Client: The site on this actinomycete acyl-CoA hydrolase mixes arginines and glutamates with nonpolar side chains and exposed backbone. How should an antibody Fv meet such a patchwork?

The target: MADQSTVRSTPKTPADSQVTLAHIMSEHDTNLYGTIHGGVVMKLIDDAAAAAAARHADGPAVTVSVDRMTFLAPVRAGDLLSVHAELERAGRTSMTTVVRVTSERWNTSGPVTEVATARLTFVAIDADGRPRPVPALVSQARQN

The starting Fv: VH: QVQLQQSGAELVKPGASVKLSCKASGYTFTDDDINWVRQRPEQGLEWIGWIDPDDGRTQYNEKFKGKATLTTDTSSSTAYMQLSRLTSEDSAVYFCARQSDTGPIDYWGQGTLVTVSA VL: DIVMTQSPATLSVTPGDRVSLSCRASQSVNYDVHWYQQKSHESPRLLIKYADTLESGIPSRFSGSGSGSDFTLSINSVEPEDVGVYYCQNDRYGTVTFGAGTKLELK

The two are predicted to dock like this:
Amino acid sequence: MADQSTVRSTPKTPADSQVTLAHIMSEHDTNLYGTIHGGVVMKLIDDAAAAAAARHADGPAVTVSVDRMTFLAPVRAGDLLSVHAELERAGRTSMTTVVRVTSERWNTSGPVTEVATARLTFVAIDADGRPRPVPALVSQARQN
Amino acid sequence: QVQLQQSGAELVKPGASVKLSCKASGYTFTDDDINWVRQRPEQGLEWIGWIDPDDGRTQYNEKFKGKATLTTDTSSSTAYMQLSRLTSEDSAVYFCARQSDTGPIDYWGQGTLVTVSA
Amino acid sequence: DIVMTQSPATLSVTPGDRVSLSCRASQSVNYDVHWYQQKSHESPRLLIKYADTLESGIPSRFSGSGSGSDFTLSINSVEPEDVGVYYCQNDRYGTVTFGAGTKLELK
């Protein structure tokens, strides 16, 4: 019978919204120096972070800031990138994501190299484009 | 300029209740949480809880559930904390502090001294 | 939750010393550690946010480092005005936890 007048977002863990994108880099993405254009890696970072934020928020979220983005090693055609985004923090309407990018050769068991890290902040929005509350972030760590 | 102006010192007897106020100015009151923090004499900072003035949501430190009650009045941009069943252990300075949505606690009130004495 | 453990409890220094204050979280908090200074009879003041980002208006002799569970506040060259208590704080999961503080005093 009675409709619940309150439909509330259940608290979420970082794992509930985490996103990993995997992508084999092609020669079409190379810069003038023969490595993958930094902008391509940045797009994958933004895609993963935005997806994680939207999954946490159960709806649209907009980028407020790119707090830090650090490229640690070059990326080459034939690298398999793994771009992992995870919620670090949830405020009232905001979500901070951390992103870690690793690479390995697509066709062999070789070293896995960290090639970038980033931290991006998003704000969840409602239908009018105004900030709205997001679910609380809770720890996965069940102690001990 | 962000300011949090707290109510004046209180001298109360054990068993009484007190309601402390924290008037905010210099920002949109409903945009940011208000935290409350206790500091007993010669002791560290103890977080009591926060309240979201926009919808009244609260989070309390378990230690203070049943002791502290947080409320706001958005028409006056004022946050309140009621402390109940006071004992000498509740004698302390009580701070209110703003926390922006994307950052840590960044602005603090001047503190209100509460003294519980028989 | 998360317990923030600070050491040492008290640090006696001479002006000009380089000092480091330690803060350890009971579980990983990534970069969500903030540092506050409280001088005698004053409210706390934010010094460092997100482990290593200096708050506007804070002297450059202050710096922060660390991630995960181990964090350090450093003062490159202590000045007499730096006397006070320093607190680390975590707020990653919506609750706020302070360390017990490190008292910095002059010899």

Consultant: Every structure and outcome here is a computational prediction, not a measurement. H: and L: mark the Fv's heavy and light chains, numbered sequentially; unprefixed residues are the target's. Initially, H:D52 and H:D54 pair with R92, L:D32 and L:D91 with R89, and L:D52 with R68. H:D101 hydrogen-bonds to the R92–S94 stretch.

Client: What does H:G103P/L:Y50K do?

Consultant: It scores below the start, which stays the best design so far. H:G103 in CDR-H3 makes a backbone hydrogen bond to R89, and L:Y50 in CDR-L2 lies against R89 and R119. The variant has no reliable pose. Proline may distort the loop, or the arginines may repel lysine.

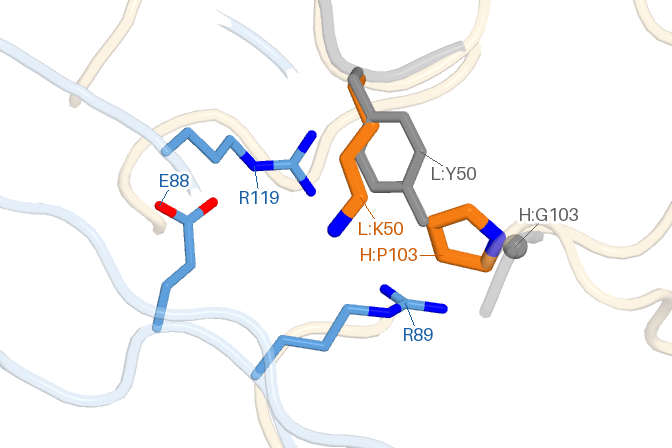
H:G103P/L:Y50K is overlaid on the earlier pose near R89 and R119, with old side chains gray, new ones orange and target residues blue. Throughout, dashed lines are the polar contacts of just the one model drawn; the text goes by what most predictions agree on, which may be fewer bonds.

Client: And H:R57I, in CDR-H2?

Consultant: Predicted affinity falls, so the start stands. The model no longer places the Fv confidently, yet H:R57 has no lasting target contact to lose. The contacts leave this unexplained.

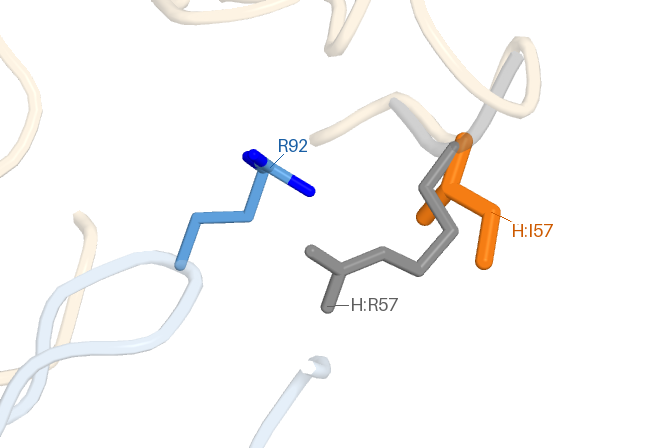
H:R57I is overlaid on the earlier pose, with R92.

Client: What about H:D54E, in the same loop?

Consultant: It is predicted to be harmless but no gain, and is not kept. The salt bridge to R92 becomes simple packing, while H:D101 adds packing on S94, perhaps compensating.

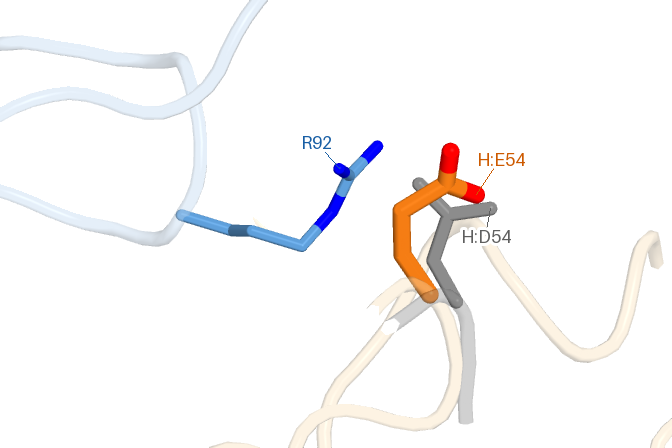
H:D54E is shown with R92.

Client: How does H:D31E/L:D91G fare?

Consultant: The calculation disfavors it, so it is dropped. H:D31 in CDR-H1 only grazes R92, whereas L:D91 in CDR-L3 pairs with R89. No dependable pose emerges. Losing that carboxylate is the likelier cause, though neither substitution is isolated.

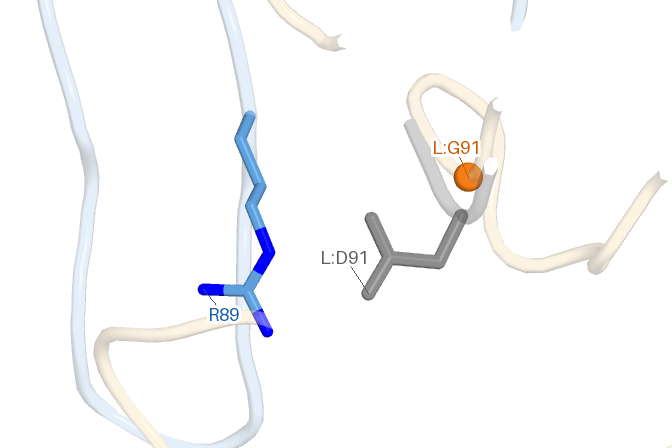
L:D91G is shown with R89.

Client: And L:D52R, in CDR-L2?

Consultant: This is predicted to be harmful and is set aside. The aspartate forms a salt bridge with R68; with arginine, the pose is uncertain. Attraction has probably turned to repulsion.

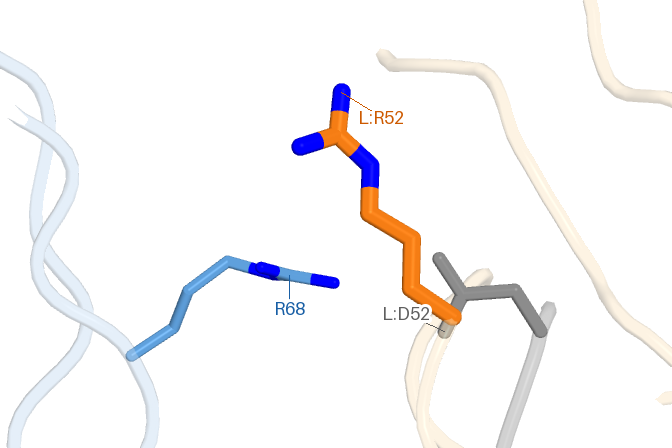
L:D52R is shown with R68.

Client: What happens with H:R57Y/L:Y31W?

Consultant: Predicted affinity rises, making this the best design so far. H:Y57 rests on R8 and A136, where the arginine had no stable contact. In CDR-L1, L:Y31 only brushes E88, but tryptophan lies against R68 and R119. Aromatic faces suit arginine's flat guanidinium group, so either substitution could contribute.

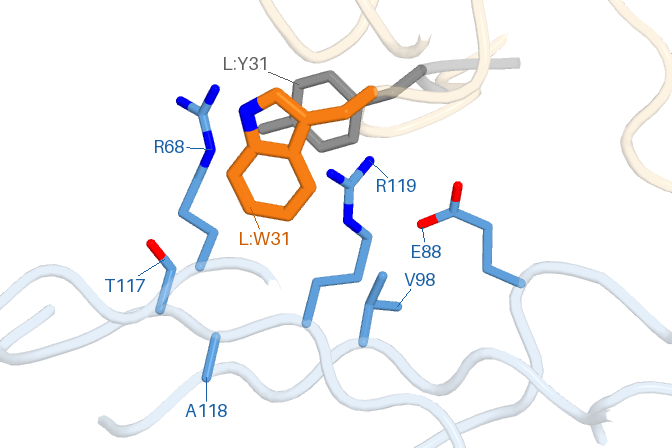
L:Y31W is shown with R68, E88 and R119.

Client: On that background, what about L:D52I/L:Y93F?

Consultant: It scores far below the best design so far and is discarded. Isoleucine cannot keep the R68 salt bridge. L:Y93 in CDR-L3 packs against P14 and L137–S139, and phenylalanine keeps its ring without the hydroxyl. With no trustworthy pose the blame is unclear, but the lost charge fits the earlier L:D52R result.

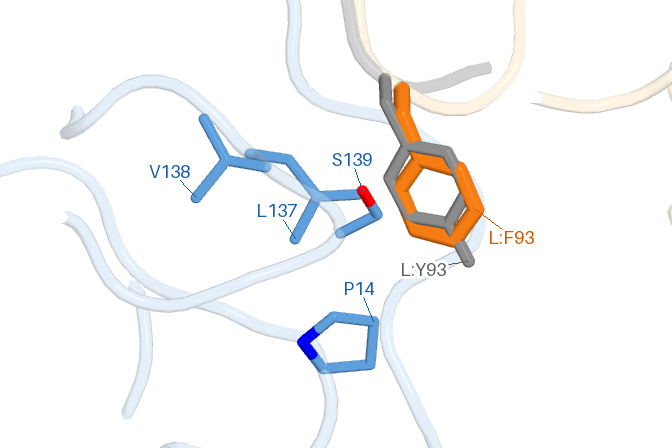
L:Y93F is shown with P14, L137, V138 and S139.

Client: And L:V29H, in CDR-L1?

Consultant: Predicted affinity falls sharply, so valine stays. It scarcely reaches E88, yet histidine leaves the pose unresolved. The contacts do not explain this; valine may support the loop's shape.

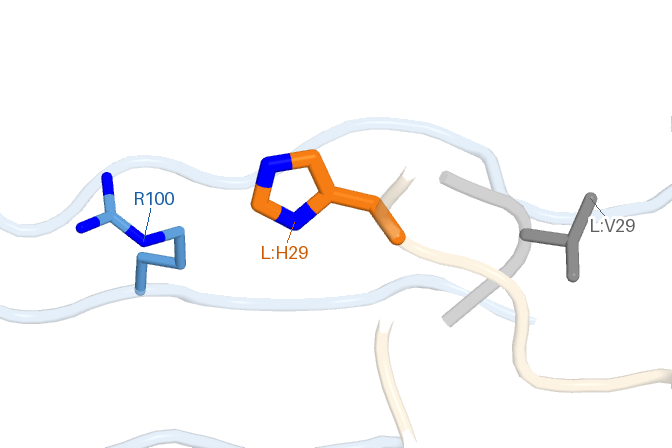
L:V29H is overlaid on the earlier pose, with R100.

Client: What does L:G94N do in CDR-L3?

Consultant: The calculation strongly favors it, and it becomes the best design so far. Glycine merely skims L137, while asparagine hydrogen-bonds to the backbone of A90. Elsewhere, H:D33 pairs with R8, H:W50 packs against it, and H:D52 pairs with R92; H:D55 loses its R8 salt bridge and L:Y93 leaves V138. An amide suits exposed backbone, though the wider rearrangement may also matter.

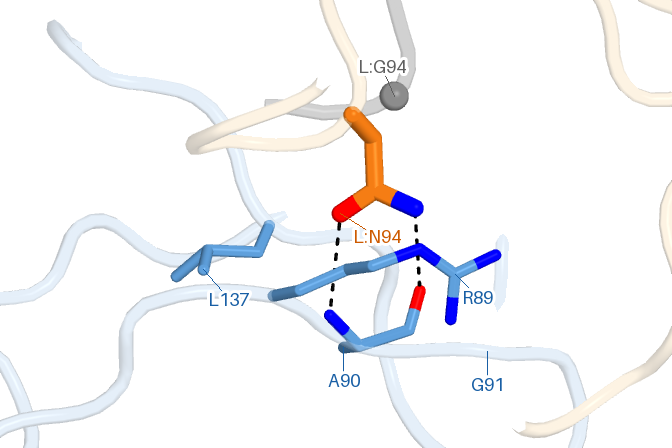
L:G94N is shown with R89, A90, G91 and L137.

Client: How about L:N30F/L:T95R?

Consultant: It scores above the best design so far and replaces it. In CDR-L1, L:N30 hydrogen-bonds to E88 and touches V98; phenylalanine gives up that bond to cover V98, V99, R100 and T117. Neither L:T95 nor L:R95 holds a target contact. H:D55 regains R8 as H:D33 and H:W50 release it, and H:S100 gains a backbone hydrogen bond to R89. The ring's broader packing plausibly helps, but it is never tested alone.

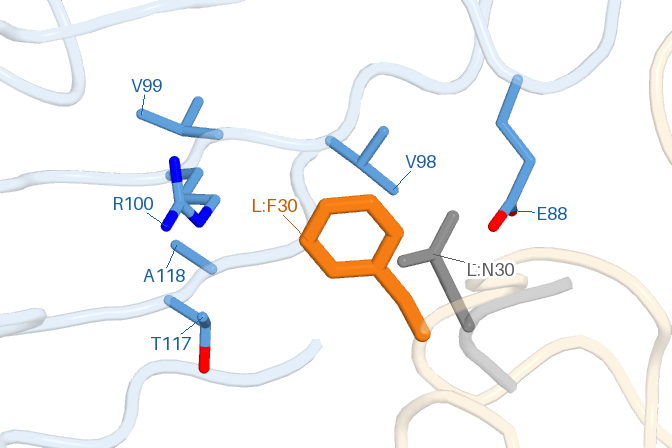
L:N30F is shown with E88, V98, V99, R100 and T117.

Client: And L:D91I/L:Y93D?

Consultant: This is predicted to be very harmful and is not kept. L:D91 pairs with R89, while L:Y93 now packs on P14 and S139 and hydrogen-bonds to E86 and the E88 backbone. The variant has no convincing pose. It removes a salt bridge and a ring and puts an acid near glutamates, any of which could hurt.

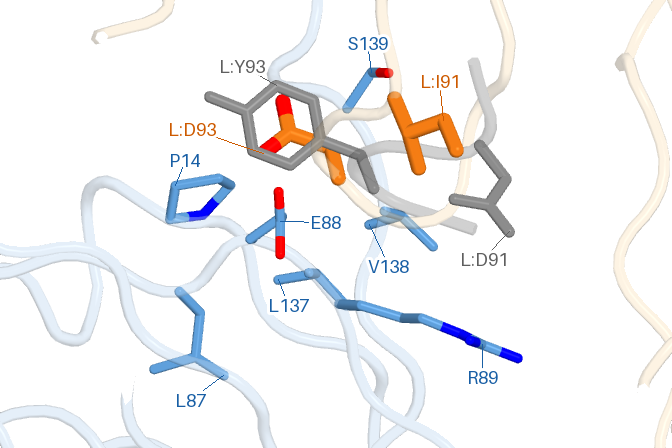
L:D91I/L:Y93D is shown with P14, E88, R89 and S139.

Client: What comes of H:Y57G/L:D91G?

Consultant: Predicted affinity falls, so both are dropped. H:G57 loses the packing on A136 and hardly reaches R8. L:G91 trades the R89 salt bridge for a backbone hydrogen bond. L:D32 pairs with R89 instead, and H:T102 replaces the backbone bonds from H:S100 and H:D101 to it. These adjustments apparently cannot offset the combined losses.

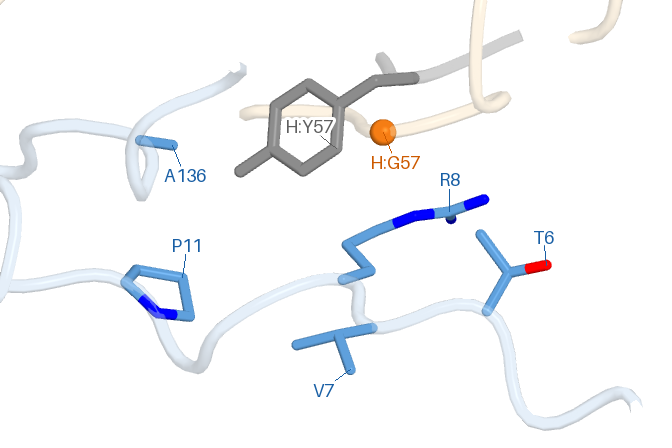
H:Y57G is shown with R8 and A136.

Client: And H:D101Y, in CDR-H3?

Consultant: It is heavily disfavored by the calculation, so aspartate remains. H:D101 sits against G91 and hydrogen-bonds to R89, S94 and the R92 backbone. With tyrosine, no pose is credible. A bulky ring probably cannot replace a compact hydrogen-bond acceptor in this target loop.

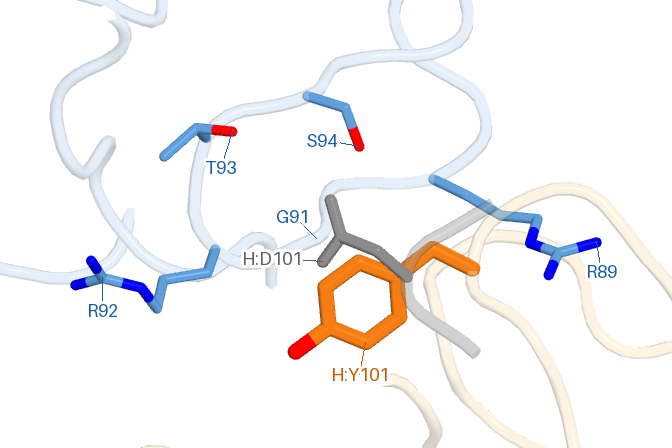
H:D101Y is shown with R89 and G91–S94.

Client: What about H:D55K, in CDR-H2?

Consultant: It scores far below the best design so far and is rejected. The R8 salt bridge disappears, and lysine lies against P133 instead. H:D101 gains a backbone bond to S94, while L:F30 loses V99. Since the favored L:G94N variant also loses this bridge, the added positive charge probably matters too.

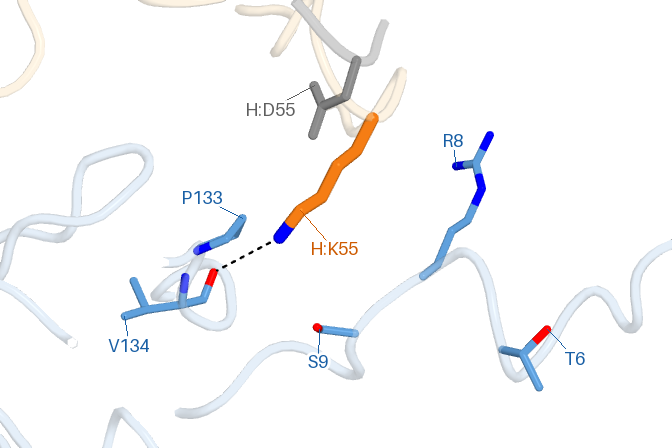
H:D55K is shown with R8 and P133.

Client: And H:D52S/H:Q59A, in that same loop?

Consultant: The calculation disfavors the pair, so neither is kept. H:D52, now paired with R8, gives way to a serine that only hydrogen-bonds to it. Alanine loses H:Q59's faint contact with L137 and V138. H:S100 also loses its bond to R89, and H:D101 its packing on G91. The missing charge seems the likelier cause.

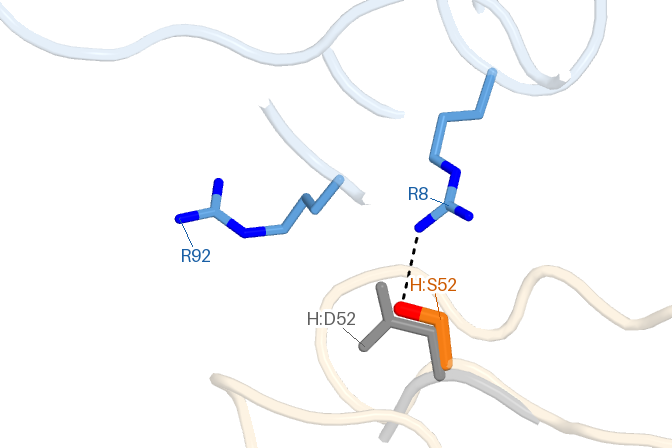
H:D52S is shown with R8 and R92.

Client: Which design comes out best overall?

Consultant: The one carrying H:R57Y/L:N30F/L:Y31W/L:G94N/L:T95R. It scores far above the start, with a confidently predicted interface.

Its sequence: VH: QVQLQQSGAELVKPGASVKLSCKASGYTFTDDDINWVRQRPEQGLEWIGWIDPDDGYTQYNEKFKGKATLTTDTSSSTAYMQLSRLTSEDSAVYFCARQSDTGPIDYWGQGTLVTVSA VL: DIVMTQSPATLSVTPGDRVSLSCRASQSVFWDVHWYQQKSHESPRLLIKYADTLESGIPSRFSGSGSGSDFTLSINSVEPEDVGVYYCQNDRYNRVTFGAGTKLELK

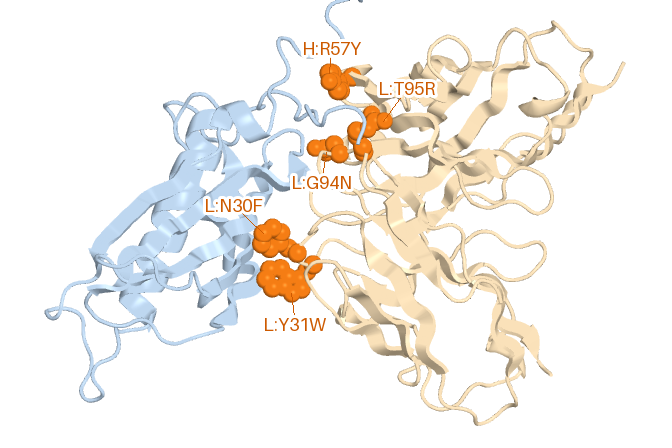
The final complex shows the target in pale blue, the Fv in pale orange and the substituted side chains as orange spheres.

Client: So what does this target want from a binder?

Consultant: The predictions favor carboxylates facing its arginines: H:D52 and H:D55 at R8, L:D52 at R68, L:D91 at R89, and H:D54 at R92, where glutamate is tolerated. They favor compact polar groups against the R89–S94 stretch, namely aspartate at H:101 and asparagine at L:94.

Around these, they favor aromatics: H:Y57 on R8 and A136, L:F30 on V98–R100, L:W31 and L:Y50 on R119, and L:Y93 by P14 and S139. That evidence is less direct, because those aromatics are only added or removed alongside another substitution.

They disfavor positive charge at H:55 or L:52, a bulky ring at H:101 and histidine at L:29. Variants that strip the acid from H:52, L:52 or L:91 also all lose predicted affinity.